# Antibody variants against the KDM5C ARID domain

Target, the ARID domain of mouse lysine-specific demethylase 5C: TRVKLNYLDQIAKFWEIQGSSLKIPNVERRILDLYSLSKIVVEEGGYETICKDRRWARVAQRLNYPPGKNIGSLLRSHYERIVYPYEMYQS

Starting antibody Fv, with heavy (HC) and light (LC) chains each numbered sequentially: VH: QVQLQESGPGLVKPSQTLSLTCSFSGFSDSSSDGAIGWIRQPSGKGLEWLAYIHFKDKKYYNPSLKSRLTISKDTSKNQVSLKITSVTAADTAVYFCARQSYFAFAYWGQGTLVTVSS VL: DIQMTQSTSSLSASVGDRVTITCRASQRIFIFLAWYQQKPGKAVKLLIYYASMLWSGVPSRFSGSGSGTDYTLTISSLQQEDFATYFCQQSSNATVTFGQGTKLEIK

Predicted structure:
């Protein structure tokens, strides 16, 4: 929980530096866990690898989302919009 | 579908205030990357960013023009406005409004010509 | 202030050519680089975002590359409809700056 809160503070500061404000989307009626999403994407080999191997459904599964709702595609979109620029800014 | 349309006065006299309105539809401006901005282009010249505004009313201005610019939003009317004070002939241009996605202006209006002339 | 320089203001090419347009930033802008196409009397169109990502509906002959300060737009096989002016744009650190533009003309 402390590590997750620190991550959220850091990504929120990134968005402020870029002239915006972080807005965390809801997925399946709950706030998207950006920390877990980022961690799982790294563990799965990174954004490009996951896209190439078509494994966004596995990312959704690891985040405990129900199967069969095409949630992987939504998570890819949220990751690309919100998390990916932050991660590229840090690297 | 995303649509933006500029409206403005066409002709403005020097030293007056230029007021522009961008009417938009087909999107919510509530996302982190959702901003509406103004860009201008003098005849035969390049693009110059003026300002943008996010859904939580964070505003950013071109530093070289900041003292003359005011951007505002009326969410109930789906409109974003720009005012430029103390205009001169150098402010003659086509003025575009545009919406950002992924740190880029993904959707543009058609532009409106404003001429500053005595 | 981040300056964006397109050192070539005009470029002549023939249909079928491979064309490269360059853009240089005065400091690091990471992936916060976009490319646009503008034709007279037409809306400005986004081509590339995040330096290398192709915007929806843009033909695959367009590609972007670069990092740090040096960026390129490549058209792999020029088509008649690609004759236009091309602008780069940075959006790092809450500011926006456009390059001066590169006009691509028929040879």
């Amino acid at each position: 929980t402390r590590v997750k809160l620190n991550y959220l503070d850091q990504i929120a500061k990134f968005w402020e530096i870029q002239g915006s404000s972080l807005k965390i989307p809801n997925v399946e009626r709950r706030i998207l866990d950006l920390y877990s999403l980022s961690k799982i994407v790294v563990e799965e080999g990174g954004y490009e690898t996951i896209c190439k191997d078509r494994r966004w459904a596995r990312v959704a599964q690891r985040l405990n989302y129900p199967p069969g709702k095409n949630i992987g595609s939504l998570l890819r979109s949220h990751y690309e919009r919100i998390v990916y620029p932050y991660e590229m800014y840090q690297s | 579908q995303v649509q933006l349309q500029e409206s403005g006065p066409g002709l403005v006299k020097p030293s007056q205030t230029l007021s522009l309105t961008c009417s938009f539809s087909g999107f919510s401006d509530s996302s982190s990357d959702g901003a509406i901005g103004w860009i201008r282009q003098p005849s035969g010249k390049g693009l110059e960013w003026l300002a943008y505004i996010h859904f939580k009313d964070k505003k950013y201005y071109n530093p070289s023009l900041k003292s003359r610019l005011t951007i505002s939003k009326d969410t109930s009317k789906n409109q974003v406005s720009l005012k430029i004070t103390s205009v001169t002939a150098a402010d003659t241009a086509v003025y575009f409004c545009a919406r950002q996605s992924y740190f880029a202006f993904a959707y543009w209006g058609q532009g409106t010509l404003v001429t500053v002339s005595s | 202030d981040i300056q964006m320089t397109q050192s070539t203001s005009s470029l002549s090419a023939s249909v079928g050519d491979r064309v490269t347009i360059t853009c240089r930033a005065s400091q690091r802008i990471f992936i916060f680089l976009a490319w646009y196409q503008q034709k007279p009397g037409k809306a400005v169109k986004l081509l590339i975002y995040y330096a290398s990502m192709l915007w929806s509906g843009v033909p695959s002959r367009f590609s972007g590359s670069g990092s740090g300060t040096d960026y390129t737009l490549t058209i792999s096989s020029l088509q008649q409809e690609d004759f236009a002016t091309y602008f780069c744009q940075q959006s790092s650190n809450a500011t926006v700056t456009f390059g001066q533009g590169t006009k691509l003309e028929i040879k």

All structures and outcomes here are computed rather than measured, so real binding may differ.

## 1. LC M53F

LC M53 in CDR-L2 rests against target Y47 and Y84. What does phenylalanine do here?

Prediction: The candidate ranks higher and becomes the best design so far. The ring keeps both contacts and adds target E80, perhaps fitting this patch more closely in the current design.

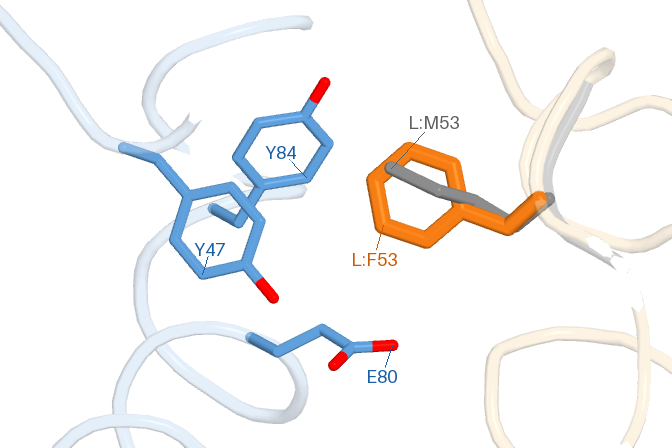
LC M53F (old side chain gray, new orange) with target Y47, E80 and Y84 (blue). In every panel, a dashed line is a polar contact in that particular model; the text follows the consensus of the predictions, so the two can differ.

## 2. HC F55L

HC F55 in CDR-H2 lies against target K23. How does leucine compare?

Prediction: Predicted affinity is lower, so phenylalanine stays. Leucine makes no lasting target contact, probably lacking the reach, and HC D33 loses its salt bridge to target R81.

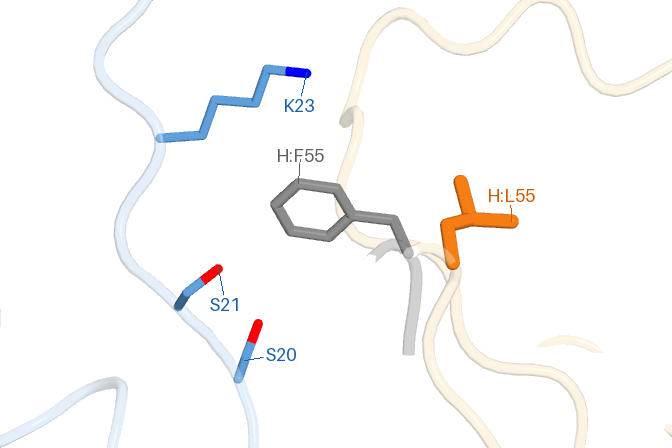
HC F55L with target S20, S21 and K23.

## 3. HC F103L

HC F103 in CDR-H3 touches target F14, W15, Q18 and P85. What if it becomes leucine?

Prediction: The rank hardly moves, and the mutation is dropped. Leucine holds only target W15 and Q18, but new contacts elsewhere, including HC Y52 with target G19, may compensate.

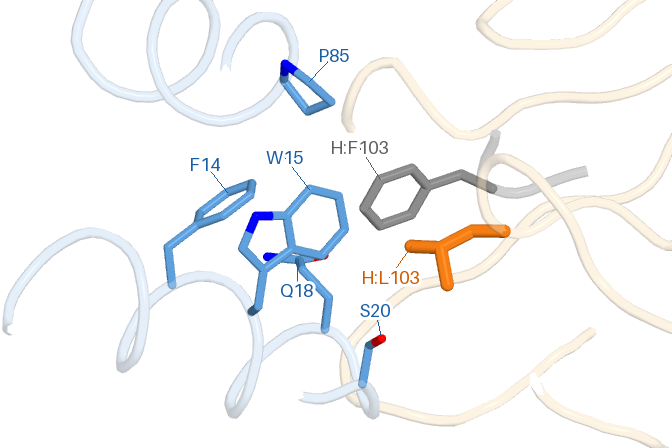
HC F103L with target F14, W15, Q18 and P85.

## 4. HC H54K

HC H54 in CDR-H2 sits against target S20 and hydrogen-bonds to it. What follows from lysine?

Prediction: A large predicted loss leaves histidine in place. Lysine only grazes target G19 and S20, and HC K58 loses its salt bridge to target E16. A flexible, charged chain probably fits this loop poorly.

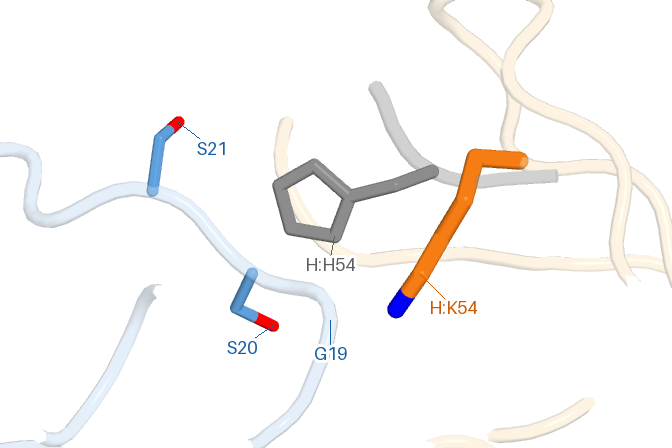
HC H54K with target G19, S20 and S21.

## 5. LC N93S

LC N93 in CDR-L3 hydrogen-bonds through its backbone to target Q18. Does serine change anything?

Prediction: Predicted affinity is about the same, and asparagine stays. Serine makes the same bond, which needs no particular side chain.

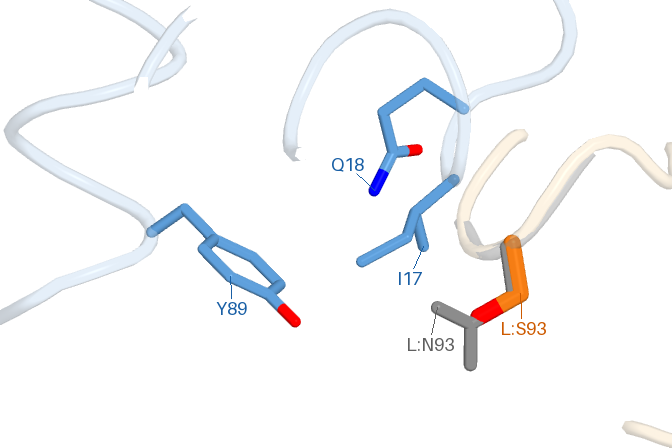
LC N93S with target I17, Q18 and Y89.

## 6. LC S92F

LC S92 in CDR-L3 only brushes target Q18. How does phenylalanine fare?

Prediction: A slight predicted gain makes this the best design so far. The ring settles against target Q18 and Y89, likely covering surface that serine leaves open.

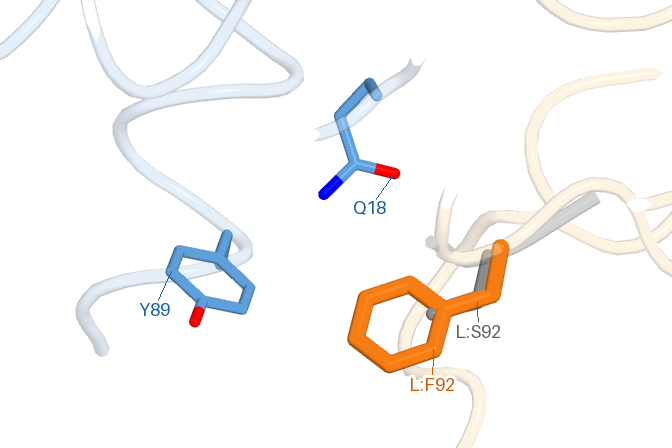
LC S92F with target Q18 and Y89.

## 7. LC F53M

LC F53 contacts target Y47, E80 and Y84. What happens if methionine returns?

Prediction: The candidate ranks about level, so phenylalanine remains. Methionine gives up target E80, while HC K58 and LC N93 gain hydrogen bonds. The ring's earlier advantage may depend on the surrounding design, which now includes LC F92.

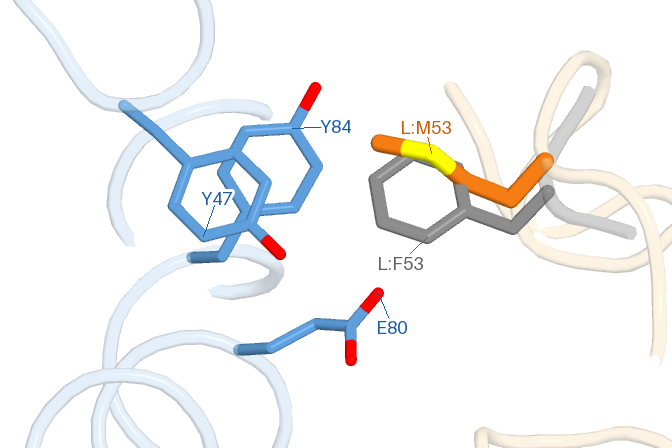
LC F53M with target Y47, E80 and Y84.

## 8. LC Y50N

LC Y50 in CDR-L2 hydrogen-bonds to the backbone of target E80 and lies against E80, Y84 and P85. What does asparagine do?

Prediction: By the model, this candidate is far less likely to bind, and it is set aside. The hydrogen bond survives but the packing vanishes, and HC Y102 loses target E80 and R81. The ring's broad surface seems to be what matters.

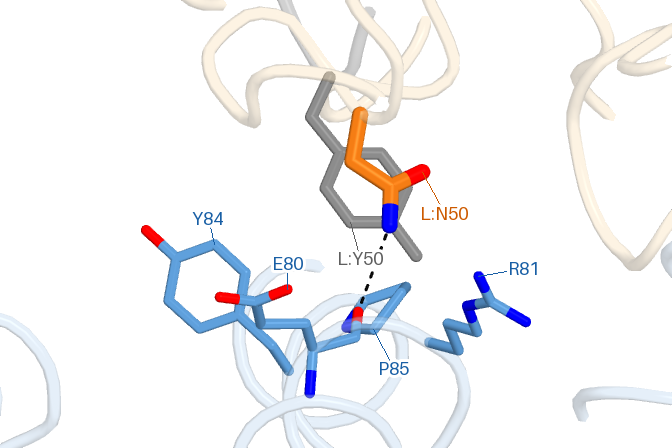
LC Y50N with target E80, R81, Y84 and P85.

## 9. HC K58N

HC K58 in CDR-H2 forms a salt bridge with target E16. How does neutral asparagine compare?

Prediction: The predicted effect is negligible, and lysine stays. Asparagine loses the bridge and merely skims target G19 and S20. The charge pair may be worth little, or renewed packing by HC S32 and HC F55 may offset it.

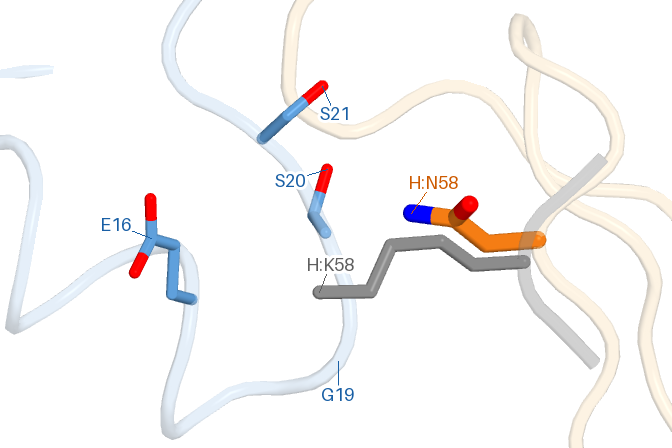
HC K58N with target E16, G19, S20 and S21.

## 10. LC F32W

LC F32 in CDR-L1 nestles against target F14 and P85. What comes of the larger tryptophan?

Prediction: The candidate ranks lower and is dropped. Tryptophan keeps both contacts, adds target Q18 and Y89, and hydrogen-bonds to Q18, so the contacts do not explain the result.

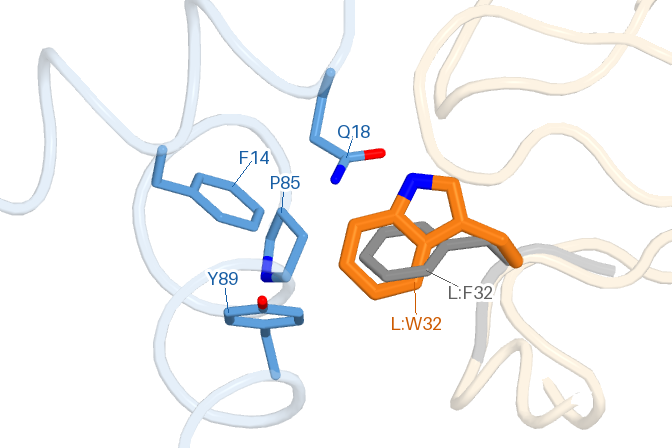
LC F32W with target F14, Q18, P85 and Y89.

## 11. HC D33W

HC D33 in CDR-H1 touches target R81 and forms a salt bridge with it. What if tryptophan takes over?

Prediction: Modelled affinity barely changes, so aspartate remains. Tryptophan still lies against target R81, and an aromatic surface beside arginine may make up for the missing bridge.

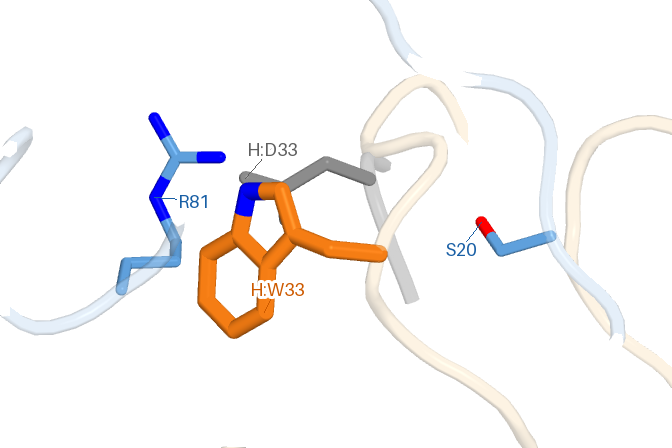
HC D33W with target S20 and R81.

## 12. LC I31V

LC I31 in CDR-L1 contacts target Y84, P85 and M88. How does valine, one carbon smaller, fare?

Prediction: The predicted effect is negative, and isoleucine stays. Valine touches the same residues, but HC F103 and LC F32 both lose target P85. The smaller side chain may shift how its neighbours sit.

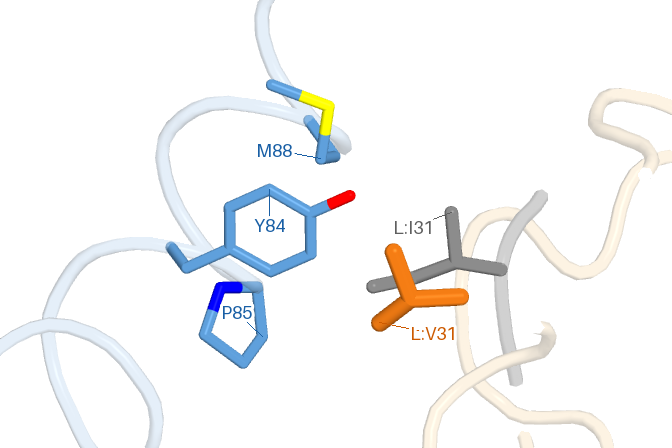
LC I31V with target Y84, P85 and M88.

## 13. HC K56M

HC K56 in CDR-H2 makes glancing contact with target S21 and K23. What does methionine bring?

Prediction: The rank is essentially unchanged, and lysine stays. Methionine only brushes target S21, suggesting that neither residue contributes much.

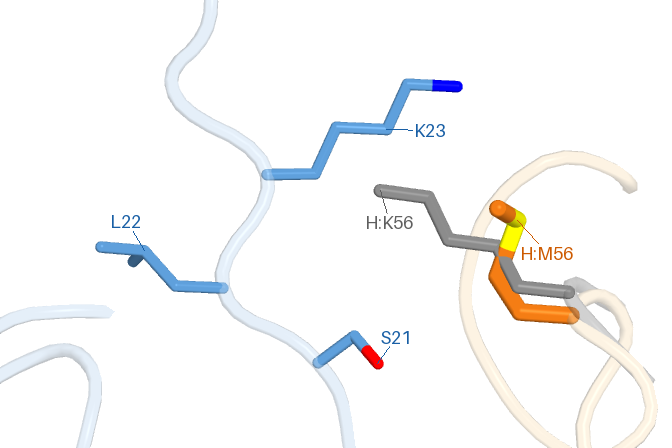
HC K56M with target S21, L22 and K23.

## 14. HC Y60S

HC Y60 in CDR-H2 leans on target G19. What happens with the much smaller serine?

Prediction: Predicted affinity is higher, making this the best design so far. Serine scarcely reaches target G19, but HC S32, HC F55 and HC K58 regain contacts with target W15, K23 and S20, respectively. Removing the ring may let the HC loops settle more closely.

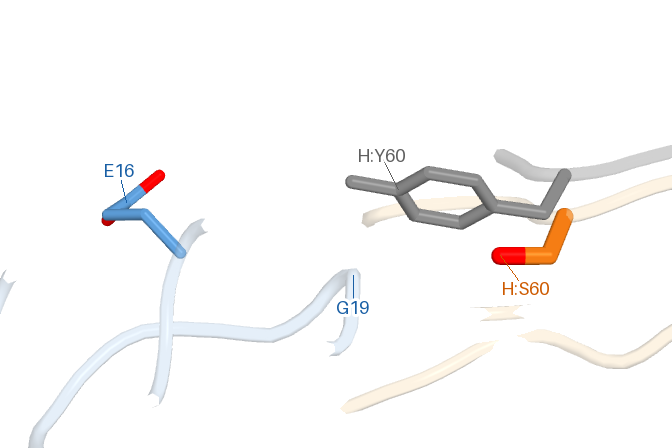
HC Y60S with target E16 and G19.

## 15. LC F32W

LC F32 still touches target F14 and P85. How does tryptophan fare with HC S60 present?

Prediction: The predicted loss is large, so phenylalanine stays. Tryptophan adds target W15 and Q18, while HC S32 loses its packing on target W15 and its hydrogen bonds to S20 and S21. The bulkier ring may disturb the fit of the HC.

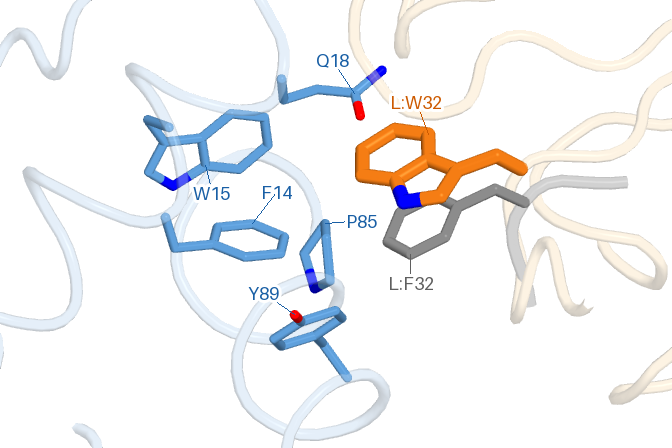
LC F32W with target F14, W15, Q18 and P85.

## 16. HC H54Q

HC H54 now hydrogen-bonds to the backbone of target G19 and rests on S20. How does glutamine compare?

Prediction: Binding is less likely by the model, and histidine remains. Glutamine reproduces both contacts, but HC S32 loses hydrogen bonds to the backbone of target S21 and K23. As with lysine, a flexible chain may position its neighbours less well than the ring does.

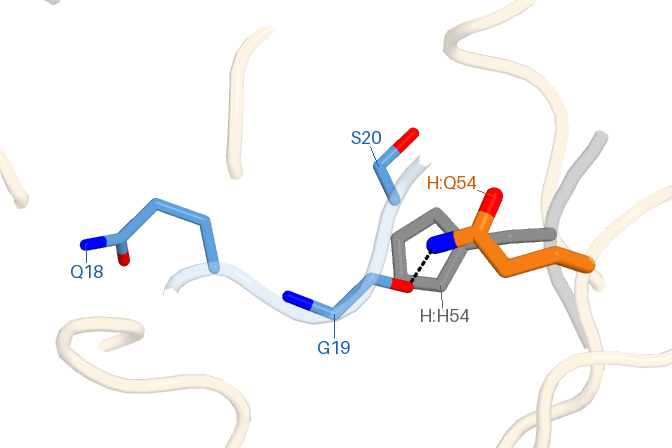
HC H54Q with target Q18, G19 and S20.

## 17. LC F53H

LC F53 lies against target Y47, E80 and Y84. What does a polar ring do here?

Prediction: The candidate ranks about the same and is not kept. Histidine packs only against target Y84 but hydrogen-bonds to E48, E80 and Y84, apparently an even trade.

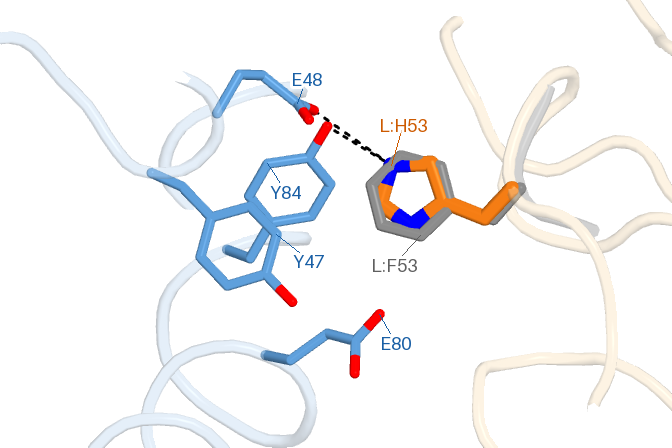
LC F53H with target Y47, E48, E80 and Y84.

## What this target wants

The best design overall carries LC M53F, LC S92F and HC Y60S, and its predicted affinity is far higher than that of the start.

Final design: VH: QVQLQESGPGLVKPSQTLSLTCSFSGFSDSSSDGAIGWIRQPSGKGLEWLAYIHFKDKKSYNPSLKSRLTISKDTSKNQVSLKITSVTAADTAVYFCARQSYFAFAYWGQGTLVTVSS VL: DIQMTQSTSSLSASVGDRVTITCRASQRIFIFLAWYQQKPGKAVKLLIYYASFLWSGVPSRFSGSGSGTDYTLTISSLQQEDFATYFCQQSFNATVTFGQGTKLEIK

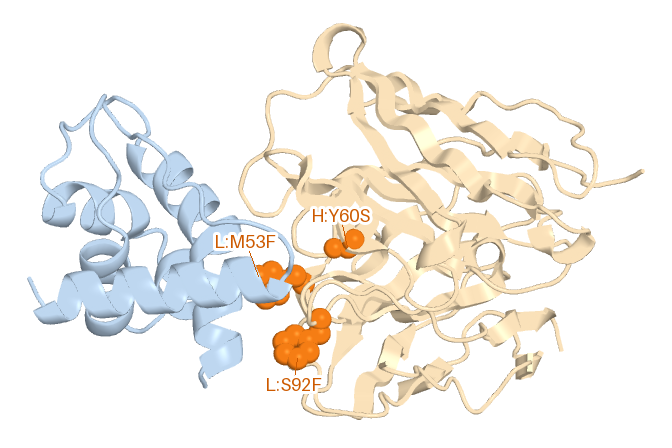
The final complex, target pale blue and binder pale orange, with side chains that differ from the start as orange spheres.

On the target's helical surface around Y84, P85 and Y89, the predictions favor well-sized aromatic and hydrophobic side chains: LC Y50, LC I31, LC F32 and, by a slight margin, LC F92. Phenylalanine suits LC position 53, though methionine and histidine rank similarly in later designs.

Along the target loop from G19 to K23, they favor the rings of HC H54 and HC F55, with a small residue such as serine at HC position 60. The salt bridges of HC D33 and HC K58 each appear replaceable, and HC K56, HC F103 and LC N93 tolerate the one substitution tried at each.

The predictions argue most strongly against asparagine at LC position 50, lysine at HC position 54 and tryptophan at LC position 32. They also disfavor HC H54Q, HC F55L and LC I31V. Keeping or adding contacts at one position is no guarantee of a predicted gain, so judge each mutation across the whole interface.